Fitting a Nanobody to the HicA Toxin

A protein surface made of aliphatic side chains, prolines and exposed backbone, with basic residues among them, poses a problem of fit. A binder must cover the nonpolar parts closely while replacing the hydrogen bonds that any buried polar group once made with water. Such was the site here, on HicA, the toxin of a bacterial toxin-antitoxin pair.

Target sequence: MSVQKRKRELLRLAQAICPAATIEHSGHHLQITIRGPNGSRKVFCASTAGDHRDTKNIKRDILGAARATGLIAVNNNDRT

Starting nanobody (VHH): QVQLVETGGGLVQAGGSLRLSCAASGRTISNYNMAWFRQAPGTEREFVALIAATGGAFYADSVKGRFVISRDNDKNMAYLQMNSLKSEDTAIYYCGALNVYLLGDDDDDDVGWYWGQGTQVTVSS

A model of the two together, with the target as the first chain:
């Protein structure tokens, strides 16, 4: 089943960065919650599988949420 | 490669306390988020606590107020102080480490936790 496999795959990806990450079906989308010391952030993605670029974009969004929640450092080289 | 060894597990009565230690080697932990996870028989591994390389701590709701995570970068150690233990805290506890300095680099999208082999905590009534 494409949707159930997609949920499992995305949860594994998110939990590799954020161990408290959860995923749930929200309307027409999957909602990944990233949690850290500075709060939580939601990452939304389609409930059906996209193409190969889809996973790359979702991983980028998870890393951005990880920065926002304090799981990883904001890169100071970008904003001195 | 970072290597992690957990110690301090054992048998303890409900209401008691234990302190788990995680000794890291191979790399200094200053650029790592350190975390504790646990797994009881027949269940999936459960997040317990995380202390970020930046110093912030985050806890699962089930342990908040009872457990305290800490780190000592000079000794390359992370710790989990477990107080007011309950039978549902019985599990194998794993120390984990994630290099967050490399995660801030757009060129490295491969990330993963390094894990120890675990230490058994058993809480009896």
């Amino acid at each position: 089943m494409s949707v159930q496999k997609r949920k499992r795959e995305l949860l594994r990806l998110a939990q590799a960065i954020c161990p408290a990450a959860t995923i749930e079906h929200s309307g027409h989308h999957l909602q990944i919650t990233i949690r850290g010391p500075n709060g939580s952030r939601k990452v939304f993605c389609a409930s059906t599988a996209g193409d190969h670029r889809d996973t790359k974009n979702i991983k980028r969004d998870i890393l951005g949420a990880a920065r926002a929640t304090g799981l990883i450092a904001v890169n100071n080289n970008d904003r001195t | 490669q970072v290597q992690l060894v957990e110690t301090g597990g054992g048998l303890v009565q409900a209401g008691g306390s234990l302190r788990l230690s995680c000794a890291a080697s191979g790399r200094t932990i200053s650029n790592y988020n350190m975390a504790w996870f646990r797994q009881a028989p027949g269940t999936e591994r459960e997040f317990v606590a995380l202390i970020a390389a930046t110093g912030g701590a985050f806890y699962a709701d089930s342990v908040k107020g009872r457990f305290v995570i800490s780190r000592d970068n000079d000794k390359n150690m992370a710790y989990l102080q477990m107080n007011s233990l309950k039978s549902e805290d019985t599990a194998i506890y794993y120390c984990g480490a994630l290099n967050v300095y490399l995660l801030g680099d757009d060129d490295d999208d491969d990330v993963g936790w390094y894990w120890g082999q675990g230490t058994q905590v058993t809480v009896s009534s």

All structures and binding outcomes below were computed, and none was measured. Residues are numbered sequentially along each chain, without an antibody numbering scheme.

At the start, the binder's Phe37, Phe47, Leu50 and Trp113 gathered around target Pro19, while the CDR3 loop reached target Ala16, Ile17 and Ile72. A script made each candidate by introducing one substitution into the baseline, meaning the best design so far.

The first candidate was Val111Pro in CDR3, where the valine lay against target Ile17. As a variant of the baseline, it was predicted to be about equally effective, and it was not kept. The pose shifted, and the proline found no lasting contact, which suggested that the valine's packing mattered little in this design.

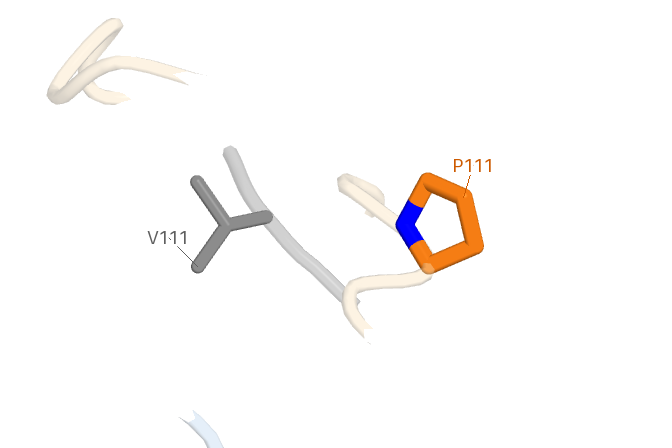
Val111Pro with the old binder laid onto the new pose, the old side chain gray and the new orange; target residues, blue in close-ups, are too distant to be drawn here. These views use one predicted model apiece and draw its polar contacts as dashes; only those that persist from model to model count as bonds in the text.

Next came Gly104Ser, at a CDR3 glycine that grazed target Arg67. Modelled binding was essentially unaffected, and the baseline stood. The serine brushed target Arg67 and Asn76, apparently too lightly to matter in this setting.

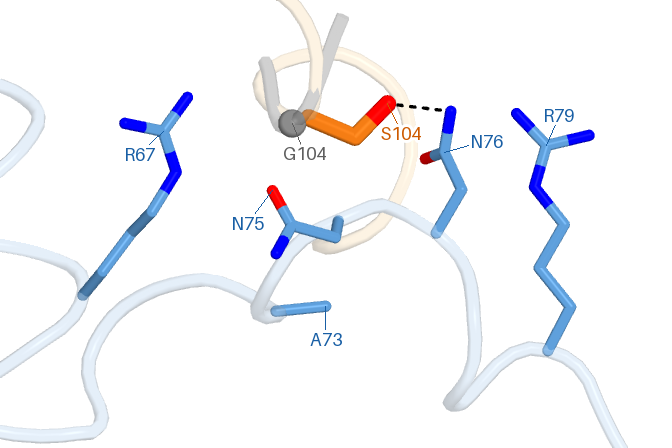
Gly104Ser with target Arg67, Ala73, Asn75, Asn76 and Arg79.

Asn33Val replaced a CDR1 asparagine that hydrogen bonded to the backbone of target Leu71. The variant was expected to bind more weakly than the baseline and was discarded. No reliable pose emerged. Valine is close to asparagine in size, but its side chain cannot hydrogen bond, so loss of that bond was a likely cause.

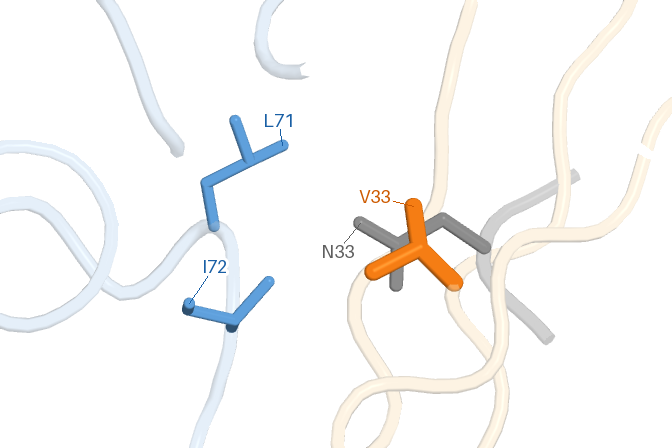
Asn33Val with target Leu71 and Ile72.

Asn33Lys exchanged the same partner of the target Leu71 backbone for a long, charged side chain. It made for a worse binder in the prediction, and asparagine stayed. The complex could not be placed with confidence. Lysine can donate hydrogen bonds, so the position probably also demanded a particular reach and geometry.

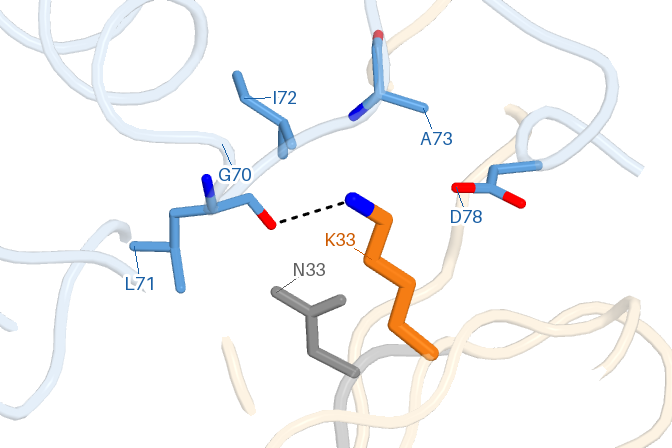
Asn33Lys with target Gly70, Leu71, Ile72, Ala73 and Asp78.

Leu98Phe enlarged a CDR3 residue that rested on target Ile17. This candidate was computed to be about as effective a binder as the baseline and was not adopted. The ring lay against target Ile72 instead, and binder Ala52 met target Pro37. One set of nonpolar contacts seemed to have been traded for another of similar worth.

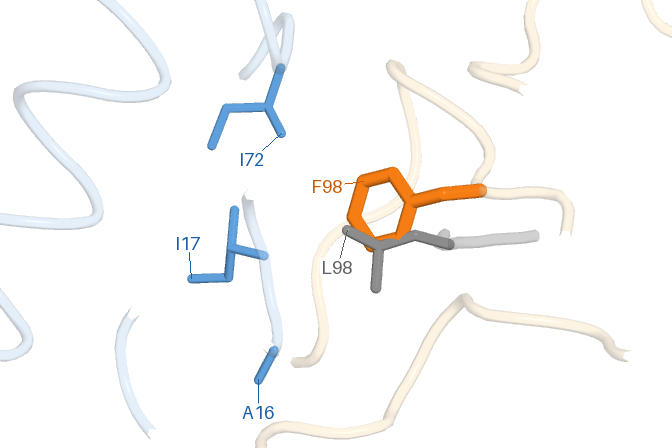
Leu98Phe with target Ala16, Ile17 and Ile72.

Val100Trp was examined next, at a CDR3 valine in contact with target Ile72. Predicted binding was diminished, so valine remained. The variant had no dependable pose from which to read contacts, but the bulky indole may not have fitted where a small branched group had sat.

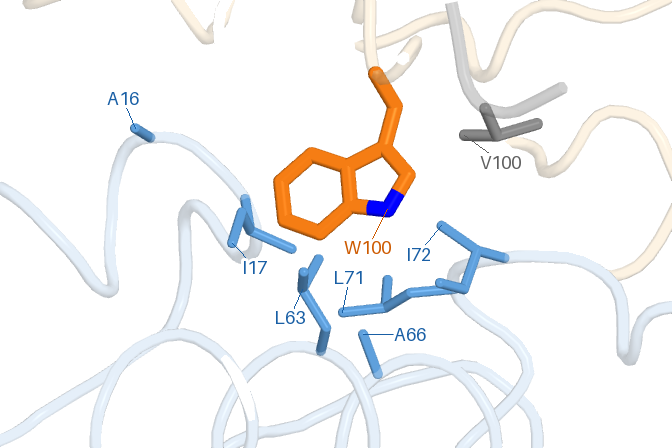
Val100Trp laid onto the earlier design's pose, with target Ala16, Ile17, Leu63, Ala66, Leu71 and Ile72.

Phe58His altered the CDR2 ring that covered target Arg35, Gly36 and Pro37. The variant was expected to show weaker binding than the baseline and was dropped. Its placement on the target was uncertain. Histidine is smaller and more polar, and this stretch of the target plausibly preferred a wholly nonpolar ring.

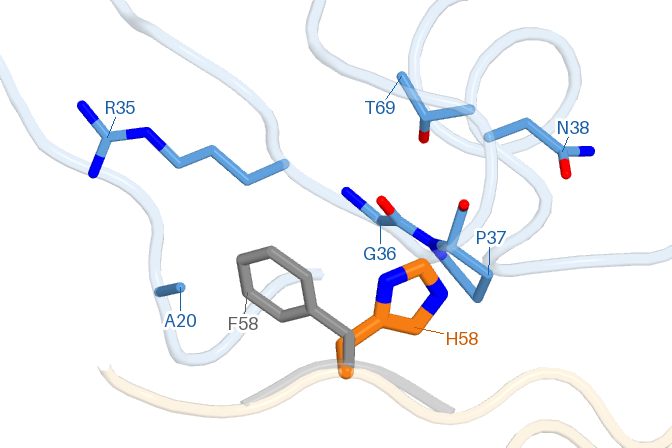
Phe58His laid onto the earlier design's pose, with target residues including Ala20, Arg35, Gly36 and Pro37.

Asp107Tyr replaced an aspartate in the acidic run of CDR3 that had no persistent contact with the target. It made for a better predicted binder and became the baseline. The tyrosine hydrogen bonded to the backbone of target Leu13 and nestled among the target's helical residues Leu13, Ile17, Lys59, Ile62 and Leu63. The pose shifted, with binder Ala52 reaching target Pro37 and binder Trp113 losing its packing against target Ala16. Tyrosine probably suited this patch because its ring could cover aliphatic groups while its hydroxyl satisfied the backbone, whereas a carboxylate would be costly to bury there.

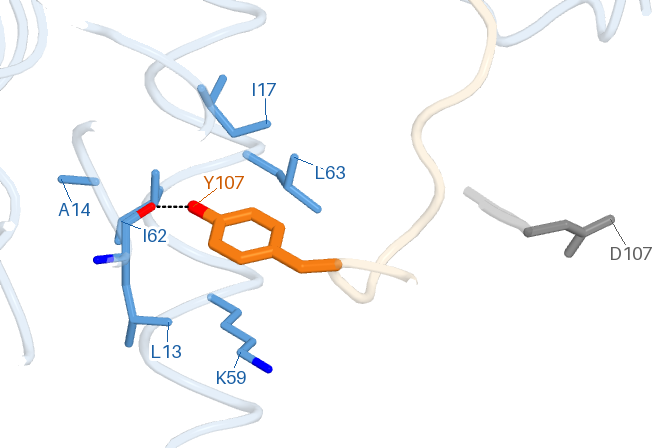
Asp107Tyr with the old binder laid onto the new pose, showing target Leu13, Ala14, Ile17, Lys59, Ile62 and Leu63.

Leu98Phe was then tried on this baseline, where the leucine still touched target Ile17. The candidate was modelled as a roughly equal binder and was set aside. Phenylalanine now spanned target Ile17 and Ile72, yet the wider contact brought no evident benefit. Either hydrophobic residue appeared adequate.

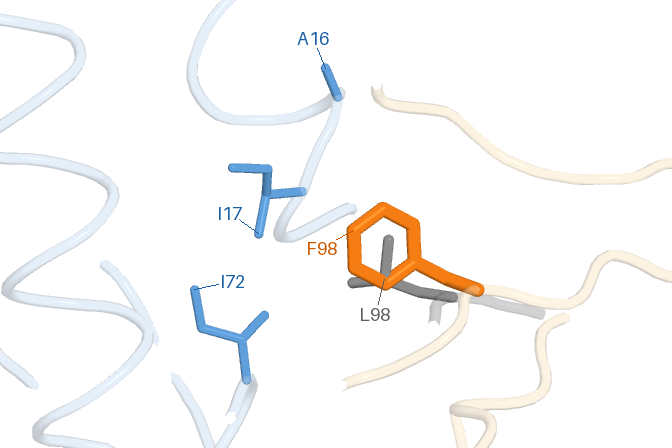
Leu98Phe beside target Ala16, Ile17 and Ile72.

Asn33Arg put a guanidinium group in place of the amide bonded to the target Leu71 backbone. Computed binding was greatly diminished, and the substitution was rejected. No trustworthy pose was found. Arginine is rich in hydrogen bond donors, but as with lysine they probably lay too far out to reproduce the original bond.

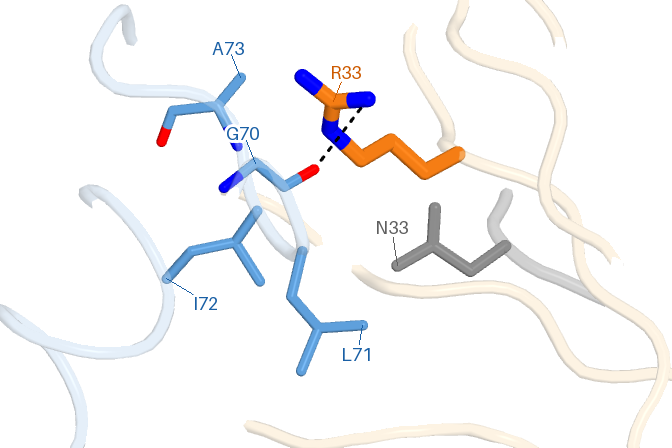
Asn33Arg with target Gly70, Leu71, Ile72 and Ala73.

Asn33Gln retained the amide that had met the target Leu71 backbone and added one methylene beneath it. Weaker binding than the baseline was predicted, and asparagine was again retained. The pose was uncertain here too. Since the functional group was unchanged, the result pointed to side chain length as part of the requirement.

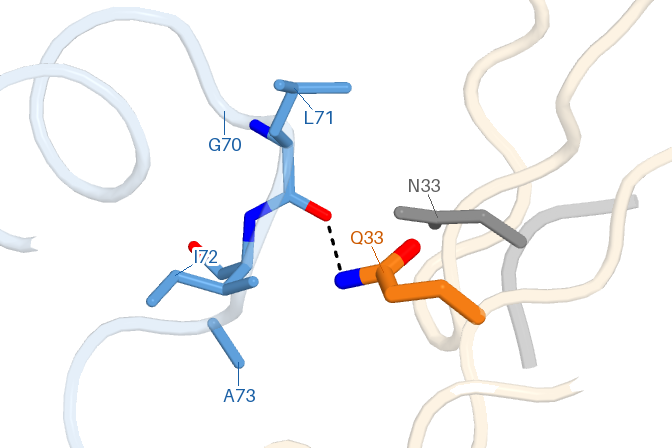
Asn33Gln with target Gly70, Leu71, Ile72 and Ala73.

Leu103Asp placed a charge at a CDR3 position that only skimmed target Asn76. It left the binder about unchanged in the prediction and was not carried forward. The aspartate held no stable contact. Tolerance of so different a residue suggested that this side chain faced mostly solvent.

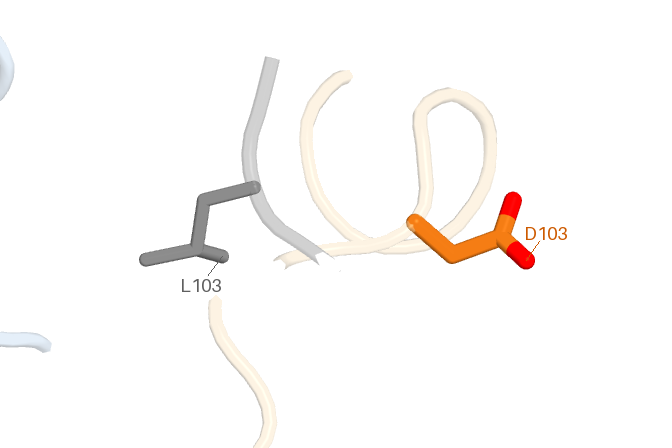
Leu103Asp with the old binder laid onto the new pose and no target residue near enough to be drawn.

Asn31Ser shortened a CDR1 residue that had no regular partner on the target. As a variant of the baseline, it was predicted to bind about equally well, so the baseline was left alone. Serine likewise stayed unengaged, and binder Leu98 lost contact with target Ile17. Neither position 31 nor that packing seemed to contribute much.

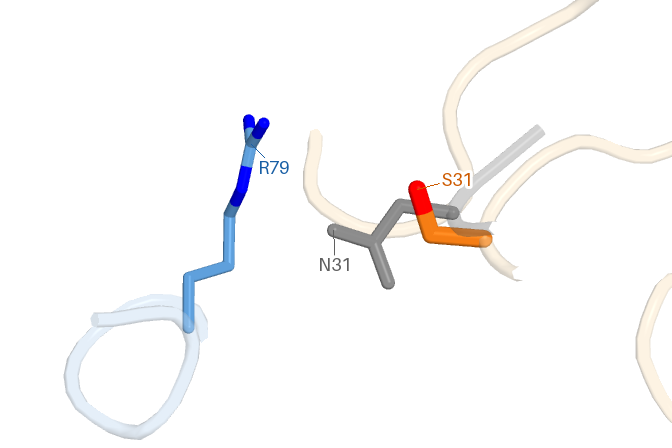
Asn31Ser with target Arg79.

Asn33Trp brought the largest side chain to the position that bonded to the target Leu71 backbone. Modelled binding was sharply reduced, and the candidate was discarded. It gave no convincing pose. The indole presumably could neither fit the space nor mimic the bond, in keeping with a need for a short polar group.

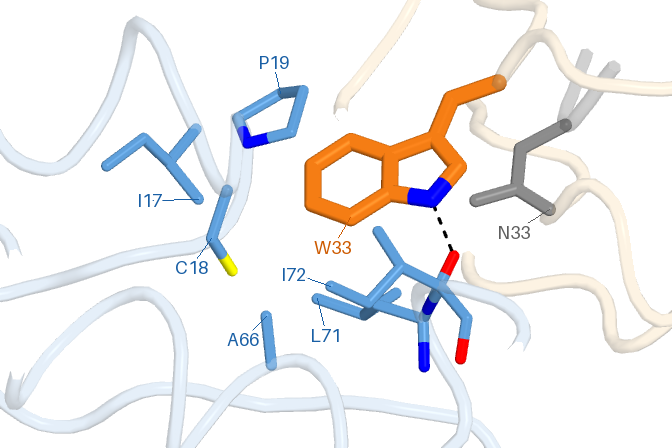
Asn33Trp with target Ile17, Cys18, Pro19, Ala66, Leu71 and Ile72.

Gly104Ser returned, now alongside binder Tyr107, with the glycine lightly touching target Arg67 and Asn76. The variant was expected to bind far more strongly than the baseline and took its place. The serine itself only grazed target Leu63. Elsewhere, the backbone of binder Tyr107 gained a hydrogen bond to target Lys59, binder Val111 settled against target Ala16 and Ile17, and binder Leu98 left target Ile17. The serine's own contact did not explain so large a gain. Serine is less flexible than glycine and may have favored a loop shape that was useful only once Tyr107 was present, which would account for its earlier lack of effect.

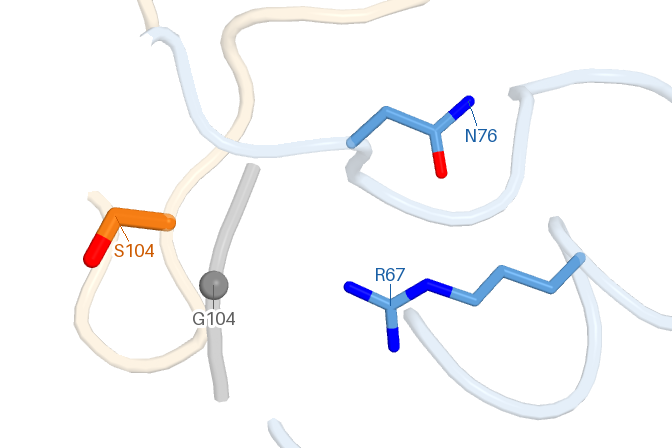
Gly104Ser with target Arg67 and Asn76.

Ala52Val added bulk to a CDR2 residue lying against target Pro37. It made for a worse computed binder, and alanine stayed. Valine still touched target Pro37, while binder Glu44 gained a salt bridge with target Arg8 and binder Phe58 reached target Ala20. These added contacts did not explain the loss, although the branched side chain may have crowded a close fit.

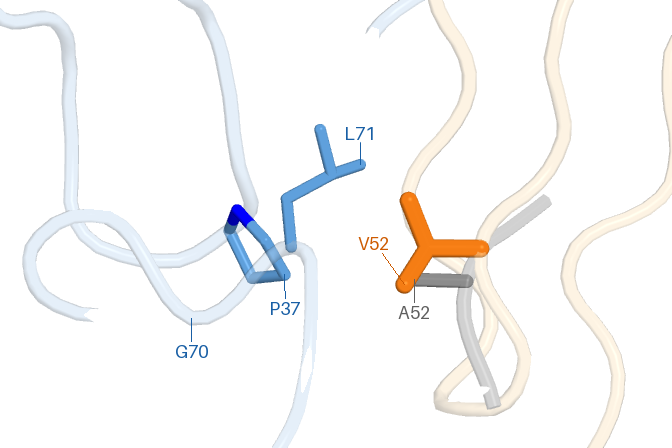
Ala52Val with target Pro37, Gly70 and Leu71.

Phe58Tyr added a hydroxyl to the CDR2 ring that lay over target Arg35, Gly36 and Pro37. Relative to the baseline, it was predicted to be a much weaker binder and was rejected. The tyrosine lost that packing and merely brushed target Ala20, and binder Val111 parted from target Ala16. The hydroxyl probably found neither room nor a partner. As with histidine, a more polar ring seemed ill suited to this surface.

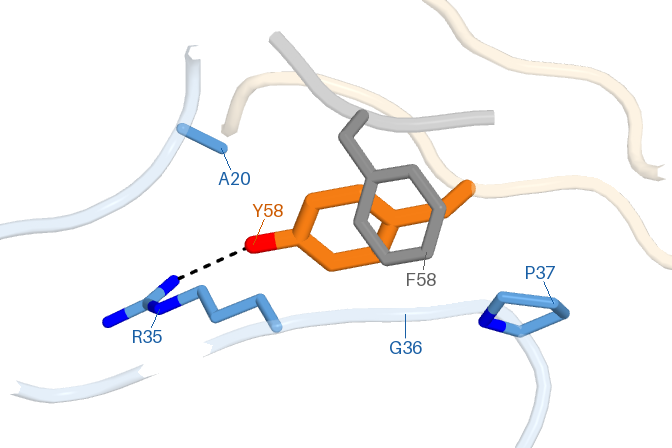
Phe58Tyr with target Ala20, Arg35, Gly36 and Pro37.

Val111Pro was examined again, with the valine now resting on target Ala16 and Ile17. Predicted binding was enhanced, and the substitution was kept. Proline preserved those contacts. Binder Tyr101 came to lie against target Arg79, and the backbone of binder Leu102 hydrogen bonded to the same arginine, while binder Tyr107 gave up its packing against target Lys59. Proline restricts the backbone, so it may have steadied the loop shape reached with Tyr107 and Ser104. In the starting loop, that restraint had apparently offered no advantage.

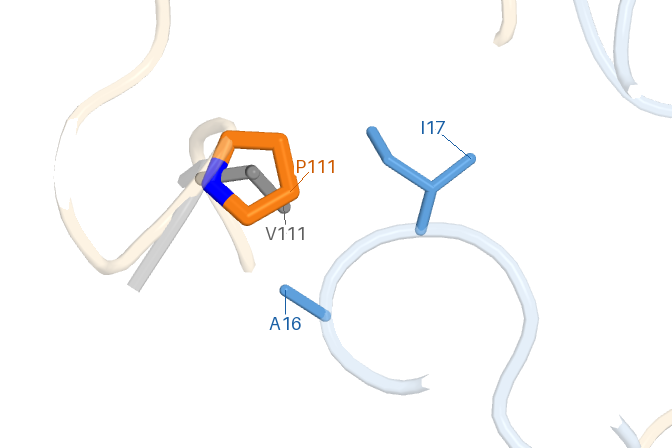
Val111Pro with target Ala16 and Ile17.

The best design overall was therefore Gly104Ser + Asp107Tyr + Val111Pro. It was predicted to bind far better than the starting nanobody, and its interface was modelled with confidence.

Final sequence: QVQLVETGGGLVQAGGSLRLSCAASGRTISNYNMAWFRQAPGTEREFVALIAATGGAFYADSVKGRFVISRDNDKNMAYLQMNSLKSEDTAIYYCGALNVYLLSDDYDDDPGWYWGQGTQVTVSS

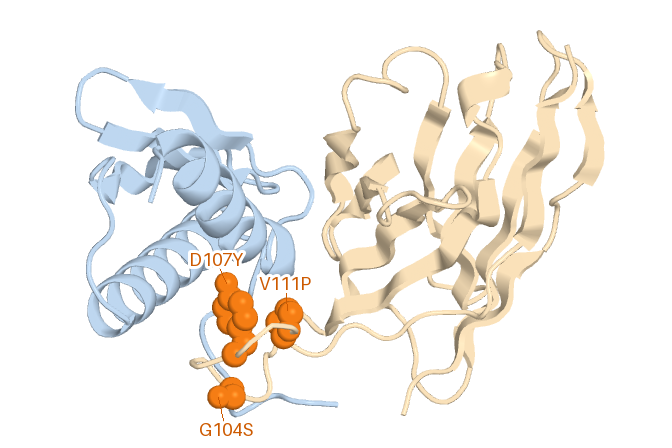
The whole final complex, with the target pale blue, the binder pale orange and the side chains from Gly104Ser + Asp107Tyr + Val111Pro as orange spheres.

Taken together, the predictions favored close nonpolar cover of the target's prolines and their neighbors. In the final model, binder Phe37, Phe47, Leu50 and Trp113 surrounded target Pro19, the small binder Ala52 met target Pro37, and binder Phe58 lay over target Ala20, Arg35 and Gly36. Exposed target backbone was met by hydrogen bonds from binder Asn33 to Leu71, binder Trp113 to Ala16, and the backbone of binder Val100 to Ala73.

On the target's helices, the predictions favored a tyrosine at binder position 107, bonded to the backbone of target Leu13 and covering target Ala16, Ile17 and Leu63. Serine at binder position 104 helped once that tyrosine was present, and proline at 111 helped once both were. The resulting loop also engaged the target's arginines, with binder Asp105 forming a salt bridge to Arg67 and binder Tyr101 and Leu102 meeting Arg79, although no substitution tested those contacts directly.

The changes tried at binder positions 31, 98 and 103 made little predicted difference. The predictions disfavored every replacement tried for Asn33, a more polar ring at 58, and the bulkier residues tried at 52 and 100. They favored a binder with a short amide at 33, a plain phenyl ring at 58, compact side chains at 52 and 100, and a CDR3 that held its tyrosine against the target's helices.